# Refining a minibinder against a ChsH2 OB-fold protein

A tryptophan on a β-strand is the landmark of this site, offering a broad aromatic face beside a stretch of backbone open to pairing. The target is a ChsH2 C-terminal OB-fold domain-containing protein from Sphingomonadales, and the binder has 67 residues.

Target sequence: MSALIGARNRETGQIFFPLPLTPDDNIEPVTLGTRGTVWTYTVQRFPPKPPYIGPTDPERFKPYVVAYVSLPGQTMVESRLTGVEPDDVKIGMEVEFTVIPLDPDAPLEEQKLIHAFKPVQGE

Starting binder: QIFFYYPDPEAHFALRLIYYLSKKGKSKKEIEKEVKKEWKKRYGDEELEIYVKDSPSFPFDADAYYQ

Folding the sequences together gives this model.
């Protein structure tokens, strides 16, 4: 199972995401937890303008959810939600880390995998 | 890691504004009103559904990213 890699400020102890490409001496990587709760979320029901790179066709477009997921004791991360219909999402819902294709209809060799969160099963 | 970090552009704007206003202690209704107003300025009449926690309390401070 993979996990997100965040950053910690060594002086303040504050954790944030993502890890900068060129962290300075005060920034260290930290493995983020895989489980959290939905703090806030949005639903996009129309194809967004560029630089959105998923389906733009009204017939292929499906509404999607982007949330701030609170990772207990660490930070909040912006992420898509998967495995749940937009109408079933709730603030405070427990979710767990996963990886999904950004555009599942793209050819396999061209697919980009992005992080996401899905509902925790059986709680 | 093996995955591509992709912040959805419009959702990113809205989520960061919600975070900022919540940190300023704004109520849920104030946040919804302000986010929809700023959304309309940038993206016109396209609707974004936003769902905001009713709380001024934050579990964390993400200011290091923007400080």
């Amino acid at each position: 199972m993979s996990a997100l890699i965040g950053a910690r400020n060594r002086e303040t102890g504050q954790i944030f995401f993502p890890l900068p490409l060129t962290p300075d001496d005060n920034i260290e990587p930290v493995t983020l937890g895989t489980r959290g709760t939905v703090w806030t979320y949005t639903v996009q029901r129309f194809p967004p303008k560029p630089p959105y790179i998923g389906p733009t066709d009204p017939e292929r477009f499906k509404p999607y959810v982007v949330a701030y997921v609170s990772l207990p004791g660490q930070t909040m991360v912006e992420s898509r939600l998967t495995g749940v219909e937009p109408d079933d999402v709730k603030i405070g819902m427990e979710v767990e880390f996963t990886v999904i294709p950004l555009d599942p209809d793209a050819p396999l060799e061209e697919q980009k995998l992005i992080h996401a969160f899905k509902p925790v099963q059986g709680e | 890691q093996i995955f591509f970090y992709y912040p959805d552009p419009e959702a990113h704007f809205a989520l960061r504004l919600i975070y900022y206003l919540s940190k300023k202690g704004k109520s849920k209704k104030e946040i919804e009103k302000e986010v929809k107003k700023e959304w309309k300025k940038r993206y016109g009449d396209e609707e974004l559904e936003i769902y905001v926690k009713d709380s001024p309390s934050f579990p964390f401070d993400a200011d290091a990213y923007y400080q």

All structures and effects on binding here are computed, not measured. Each trial makes replacements in the template, the best binder so far, and is judged against it.

## Trial 1: D8→T + V52→Y

Binder loop residue D8 forms a salt bridge with target R80 and rests against Y64 and V66; binder V52 grazes target T40 and I91. If these replacements are made, the binder is predicted to bind far worse. No reliable pose emerges. Losing the charge pair is a plausible cause, but so is the added bulk at 52.

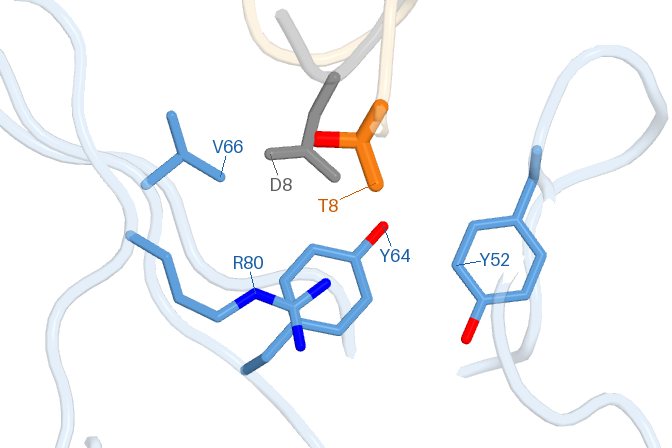
D8→T near target Y52, Y64, V66 and R80, with the old side chain gray, the new one orange and target residues blue. Here and below, any dashes link polar atoms that lie close in one sampled model; the text goes by what most predictions agree on, which may be fewer bonds.

## Trial 2: F3→Y + Y51→F

Binder F3, in a loop, lies against target L4 and L113–H115. On the binder's strand, Y51 makes backbone hydrogen bonds with target T40 and Y41 and contacts Y41 and V43. Where both are replaced, predicted affinity slips. F51 keeps those contacts while Y3 barely reaches the target, which hints at position 3.

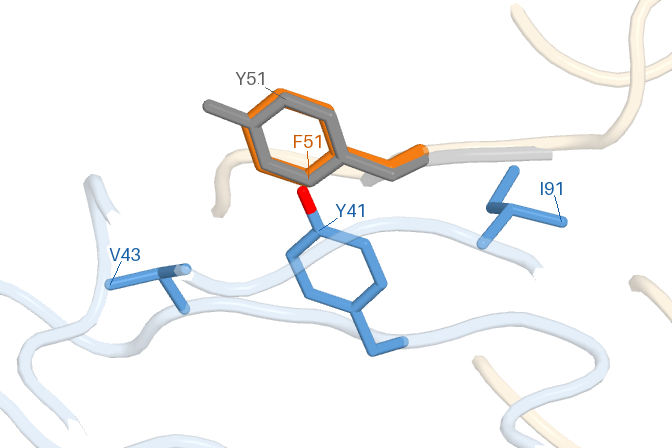
Y51→F beside target Y41, V43 and I91.

## Trial 3: D8→E + Y51→Q

Binder D8 pairs with target R80, and binder Y51 covers target Y41 and V43. Introducing these replacements decreases computed affinity. The salt bridge and backbone bonds survive, but E8 loses target V66 and Q51 loses target V43, so poorer packing may be responsible.

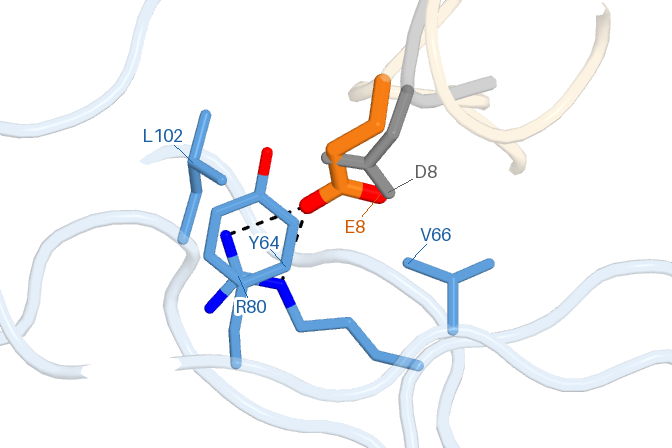
D8→E among target Y64, V66, R80 and L102.

## Trial 4: F3→Y + H12→Q

Binder F3 meets target L4 and L113–H115, while H12, on the binder's first helix, hydrogen-bonds to target E78. The change hardly alters predicted affinity, and the template stays. Y3 moves to target V99, and Q12 touches E78 without the hydrogen bond, which may therefore be dispensable.

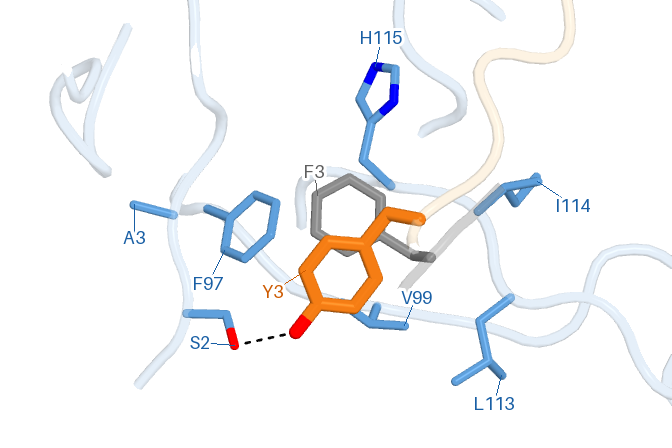
F3→Y with target S2, A3, F97, V99 and L113–H115.

## Trial 5: Y5→M + K53→G

In the binder's loops, Y5 contacts target F17, P18 and H115, and K53 contacts target I91. If both are replaced, the binder is expected to bind about equally well, so neither is kept. The pose shifts: M5 has no lasting contact, but G53 gains a backbone hydrogen bond with target W39, perhaps in compensation.

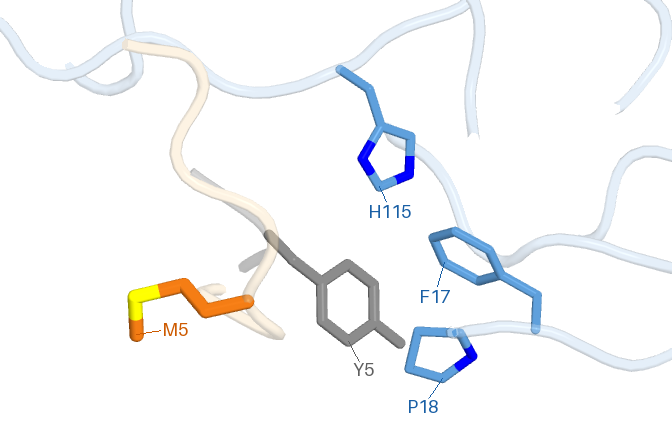
Y5→M near target F17, P18 and H115.

## Trial 6: H12→F + L15→W

Binder H12 bonds to target E78, and its helix neighbor L15 nestles among target T40–T42, V66–Y68 and E78. Where these replacements are made, modelled affinity falls steeply. The binder cannot be placed with confidence. Tryptophan probably overfills leucine's niche, though F12 may contribute.

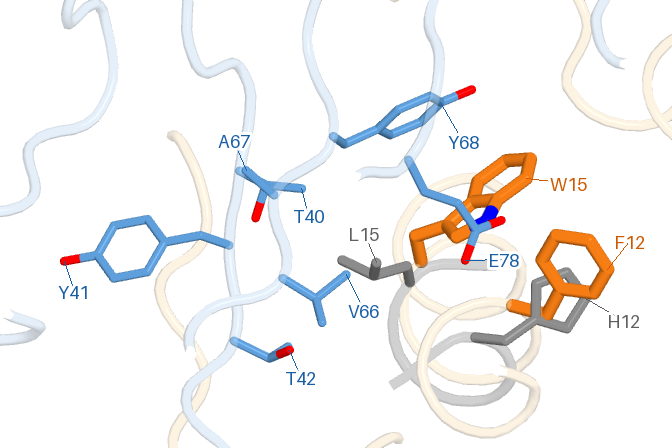
H12→F + L15→W against target T40–T42, V66–Y68 and E78.

## Trial 7: E49→H + Y51→W

Binder E49 and Y51 pair backbones with target V43 and Y41 respectively, and E49 adds a salt bridge to target R45. Introducing the two replacements lowers predicted affinity. H49 only brushes its former partners, and W51 retains just target V43. The lost strand pairing and salt bridge likely explain the decline.

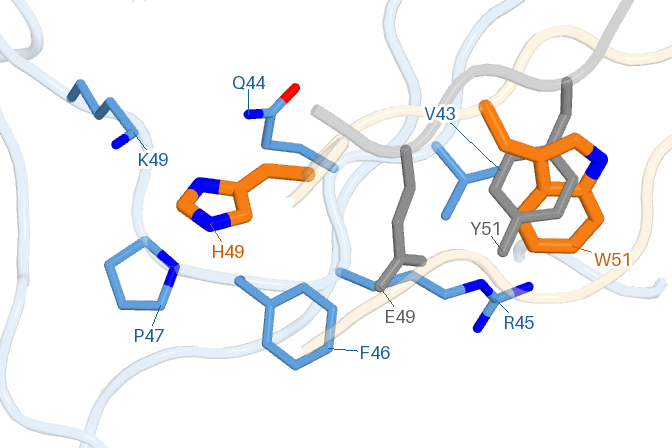
E49→H + Y51→W near target V43–P47 and K49, with the old binder laid onto the new pose.

## Trial 8: P9→F + Y51→L

P9 begins the binder's first helix against target P51; binder Y51 lies on target Y41 and V43. This change decreases computed affinity. F9 still meets the proline, and L51 keeps its backbone bonds but trades target V43 for I91. Leucine may cover the strand less well, or the helix may miss its rigid start.

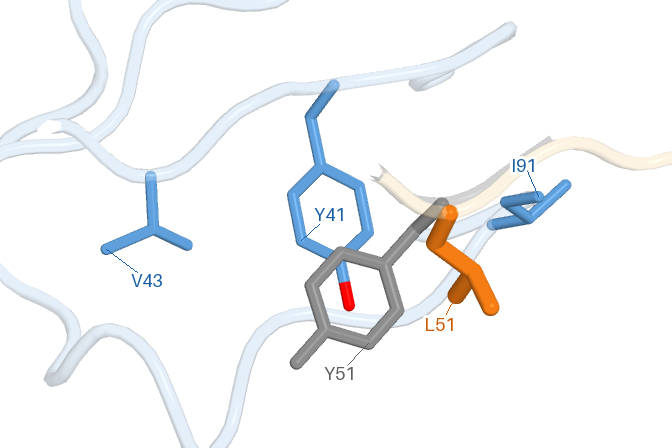
Y51→L beside target Y41, V43 and I91.

## Trial 9: L48→V

L48, just before the binder's strand, leans on target T42. If it becomes valine, the binder is predicted to bind better, and this becomes the template. V48 only skims T42, but binder E49 gains a backbone hydrogen bond to that residue and binder A11 reaches target Q44. A shorter, β-branched side chain may let the strand settle closer.

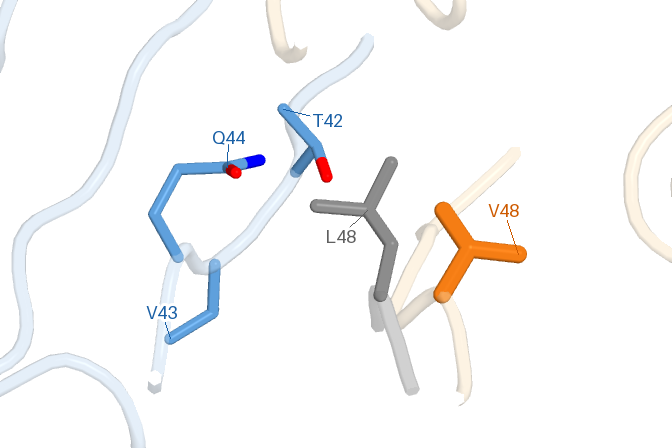
L48→V beside target T42, V43 and Q44.

## Trial 10: F4→V + V52→S

Binder loop residue F4 contacts target I53, K112 and I114 and pairs backbones with L113; binder V52 makes only glancing contact. Where both are replaced, predicted affinity drops sharply. No dependable pose remains. Removing the ring is the likelier cause, although position 52 also changed in trial 1, with a similar result.

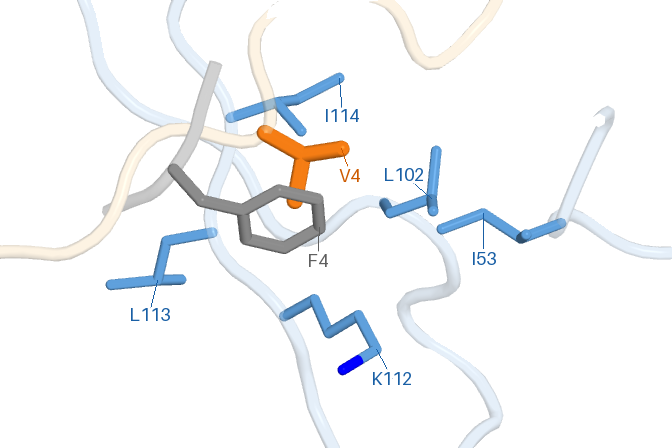
F4→V among target I53, L102 and K112–I114.

## Trial 11: F58→V + A62→G

In the binder's C-terminal loop, F58 rests on target W39 and A62 has no steady partner. Introducing these replacements increases modelled affinity, and both join the template. V58 still contacts W39, while G62 grazes target Q14. The contacts do not readily explain the gain.

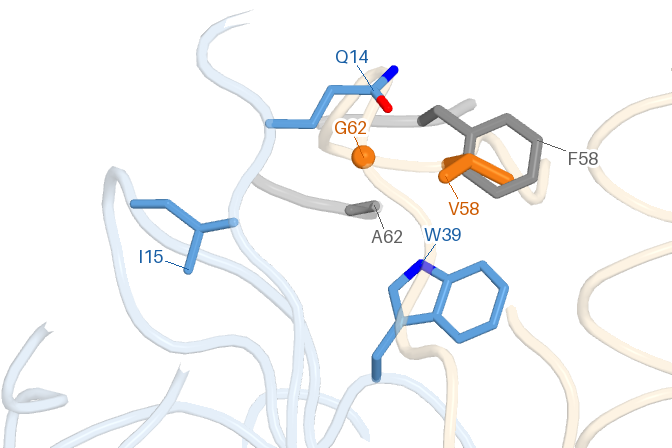
F58→V + A62→G near target Q14, I15 and W39, with the old binder laid onto the new pose.

## Trial 12: Y51→F + S57→E

Binder Y51 lies on target Y41, and binder loop residue S57 makes a backbone hydrogen bond to target W39. The change decreases predicted affinity. Both positions keep their contacts, leaving it unclear whether the missing hydroxyl or the new charge matters.

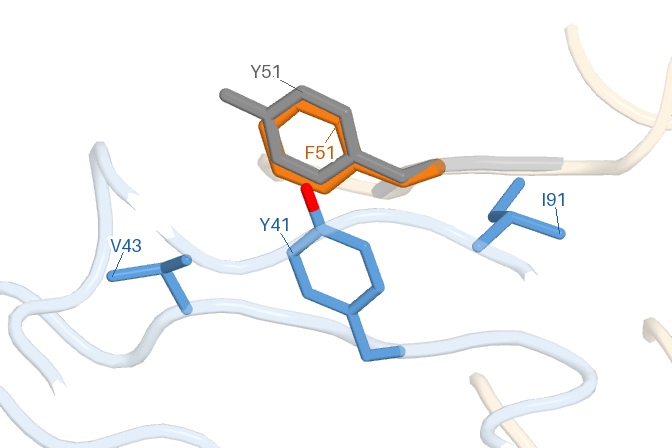
Y51→F with target Y41, V43 and I91.

## Trial 13: S22→F + Y65→K

Binder S22, on the first helix, touches target W39; Y65, in the binder's tail, brushes target F16–P18. If both are replaced, the binder is expected to bind far worse. F22 still meets W39, K65 finds no stable partner, and contacts around binder D8–E10 rearrange. The larger ring may be nudging the helix out of place.

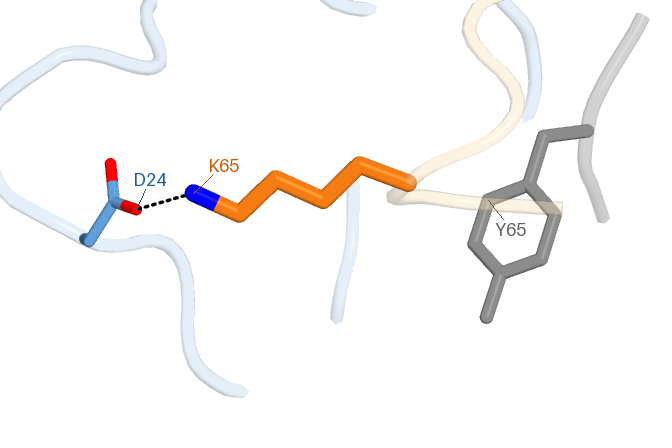
Y65→K near target D24, with the old binder laid onto the new pose.

## Trial 14: F3→Y

Binder F3 now sits against target L4 and V99. Where this replacement is made alone, computed affinity slips. Y3 leaves both and only skims target L113 and I114. The hydroxyl may suit this nonpolar patch poorly, though trial 4 suggests that the cost depends on context.

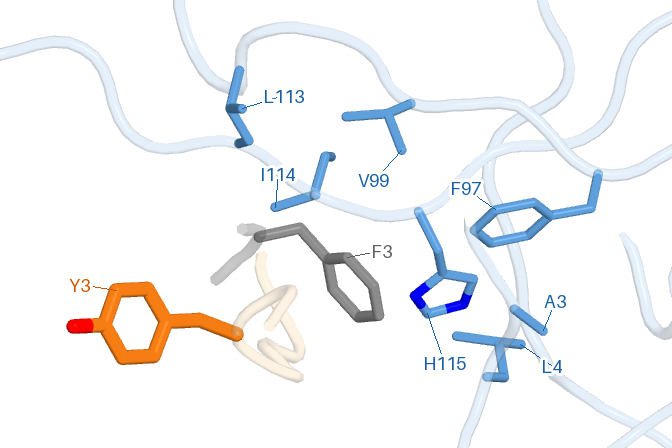
F3→Y with target A3, L4, F97, V99 and L113–H115.

## Trial 15: F60→A

Binder loop residue F60 spreads across target G73–M76. Introducing alanine leaves predicted affinity about unchanged, and the template keeps F60. A60 touches only target T75, so the ring's wider contacts apparently add little.

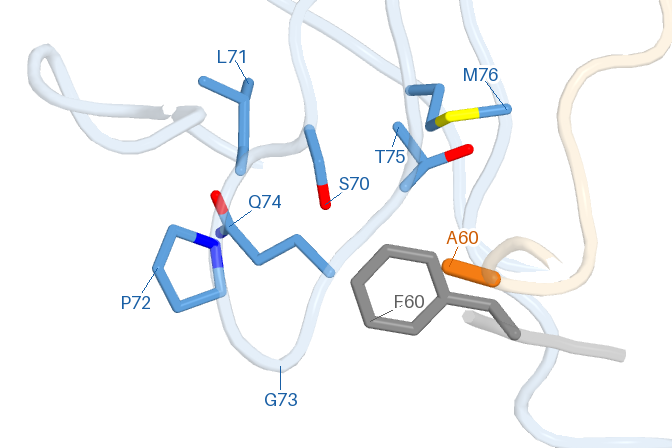
F60→A beside target S70–M76.

## Trial 16: E47→S + A64→P

In the binder's loops, E47 has no lasting contact and A64 touches target M76. The change increases predicted affinity, and both replacements are kept. S47 hydrogen-bonds to target Q44, while P64 contacts target Y68 and M76 and gains a backbone hydrogen bond with F17. The new polar contact, a stiffer tail, or both could be responsible.

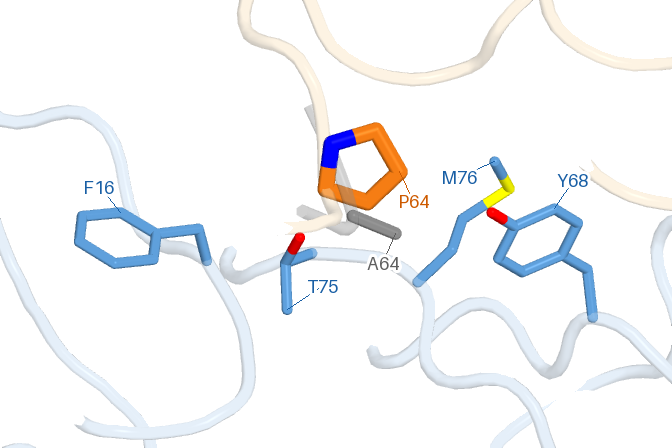
A64→P among target F16, Y68, T75 and M76.

## The resulting design

The best design carries E47→S + L48→V + F58→V + A62→G + A64→P. It is predicted to bind far better than the starting binder, with a confidently modelled interface.

Final binder: QIFFYYPDPEAHFALRLIYYLSKKGKSKKEIEKEVKKEWKKRYGDESVEIYVKDSPSVPFDGDPYYQ

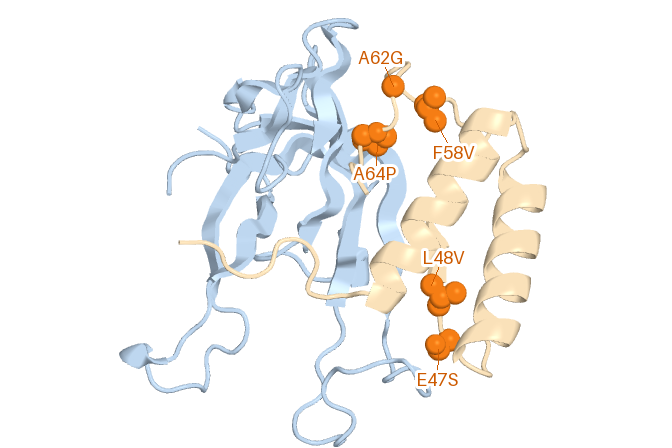
The final complex, with the target pale blue, the binder pale orange and side chains that differ from the start as orange spheres.

## What this target wants

The predictions favor a helix laid across the target's sheet, with binder L15 in the niche by target V66–Y68 and D8 paired with target R80. Alongside it, binder E49 and Y51 pair with the target's Y41–V43 strand. Every variant lacking Y51 fares worse, although it is never replaced alone. Near the binder's N-terminus, phenylalanines at 3 and 4 appear preferable.

Around this core, the predictions favor compact binder residues: valine at 48 and, tested only as pairs, valine 58 with glycine 62 and serine 47 with proline 64. The ring at binder 60 seems optional. Mostly on the evidence of paired replacements, they disfavor bulky aromatics at binder 15 and 22, loss of the acids at 8 and 49, and replacement of V52.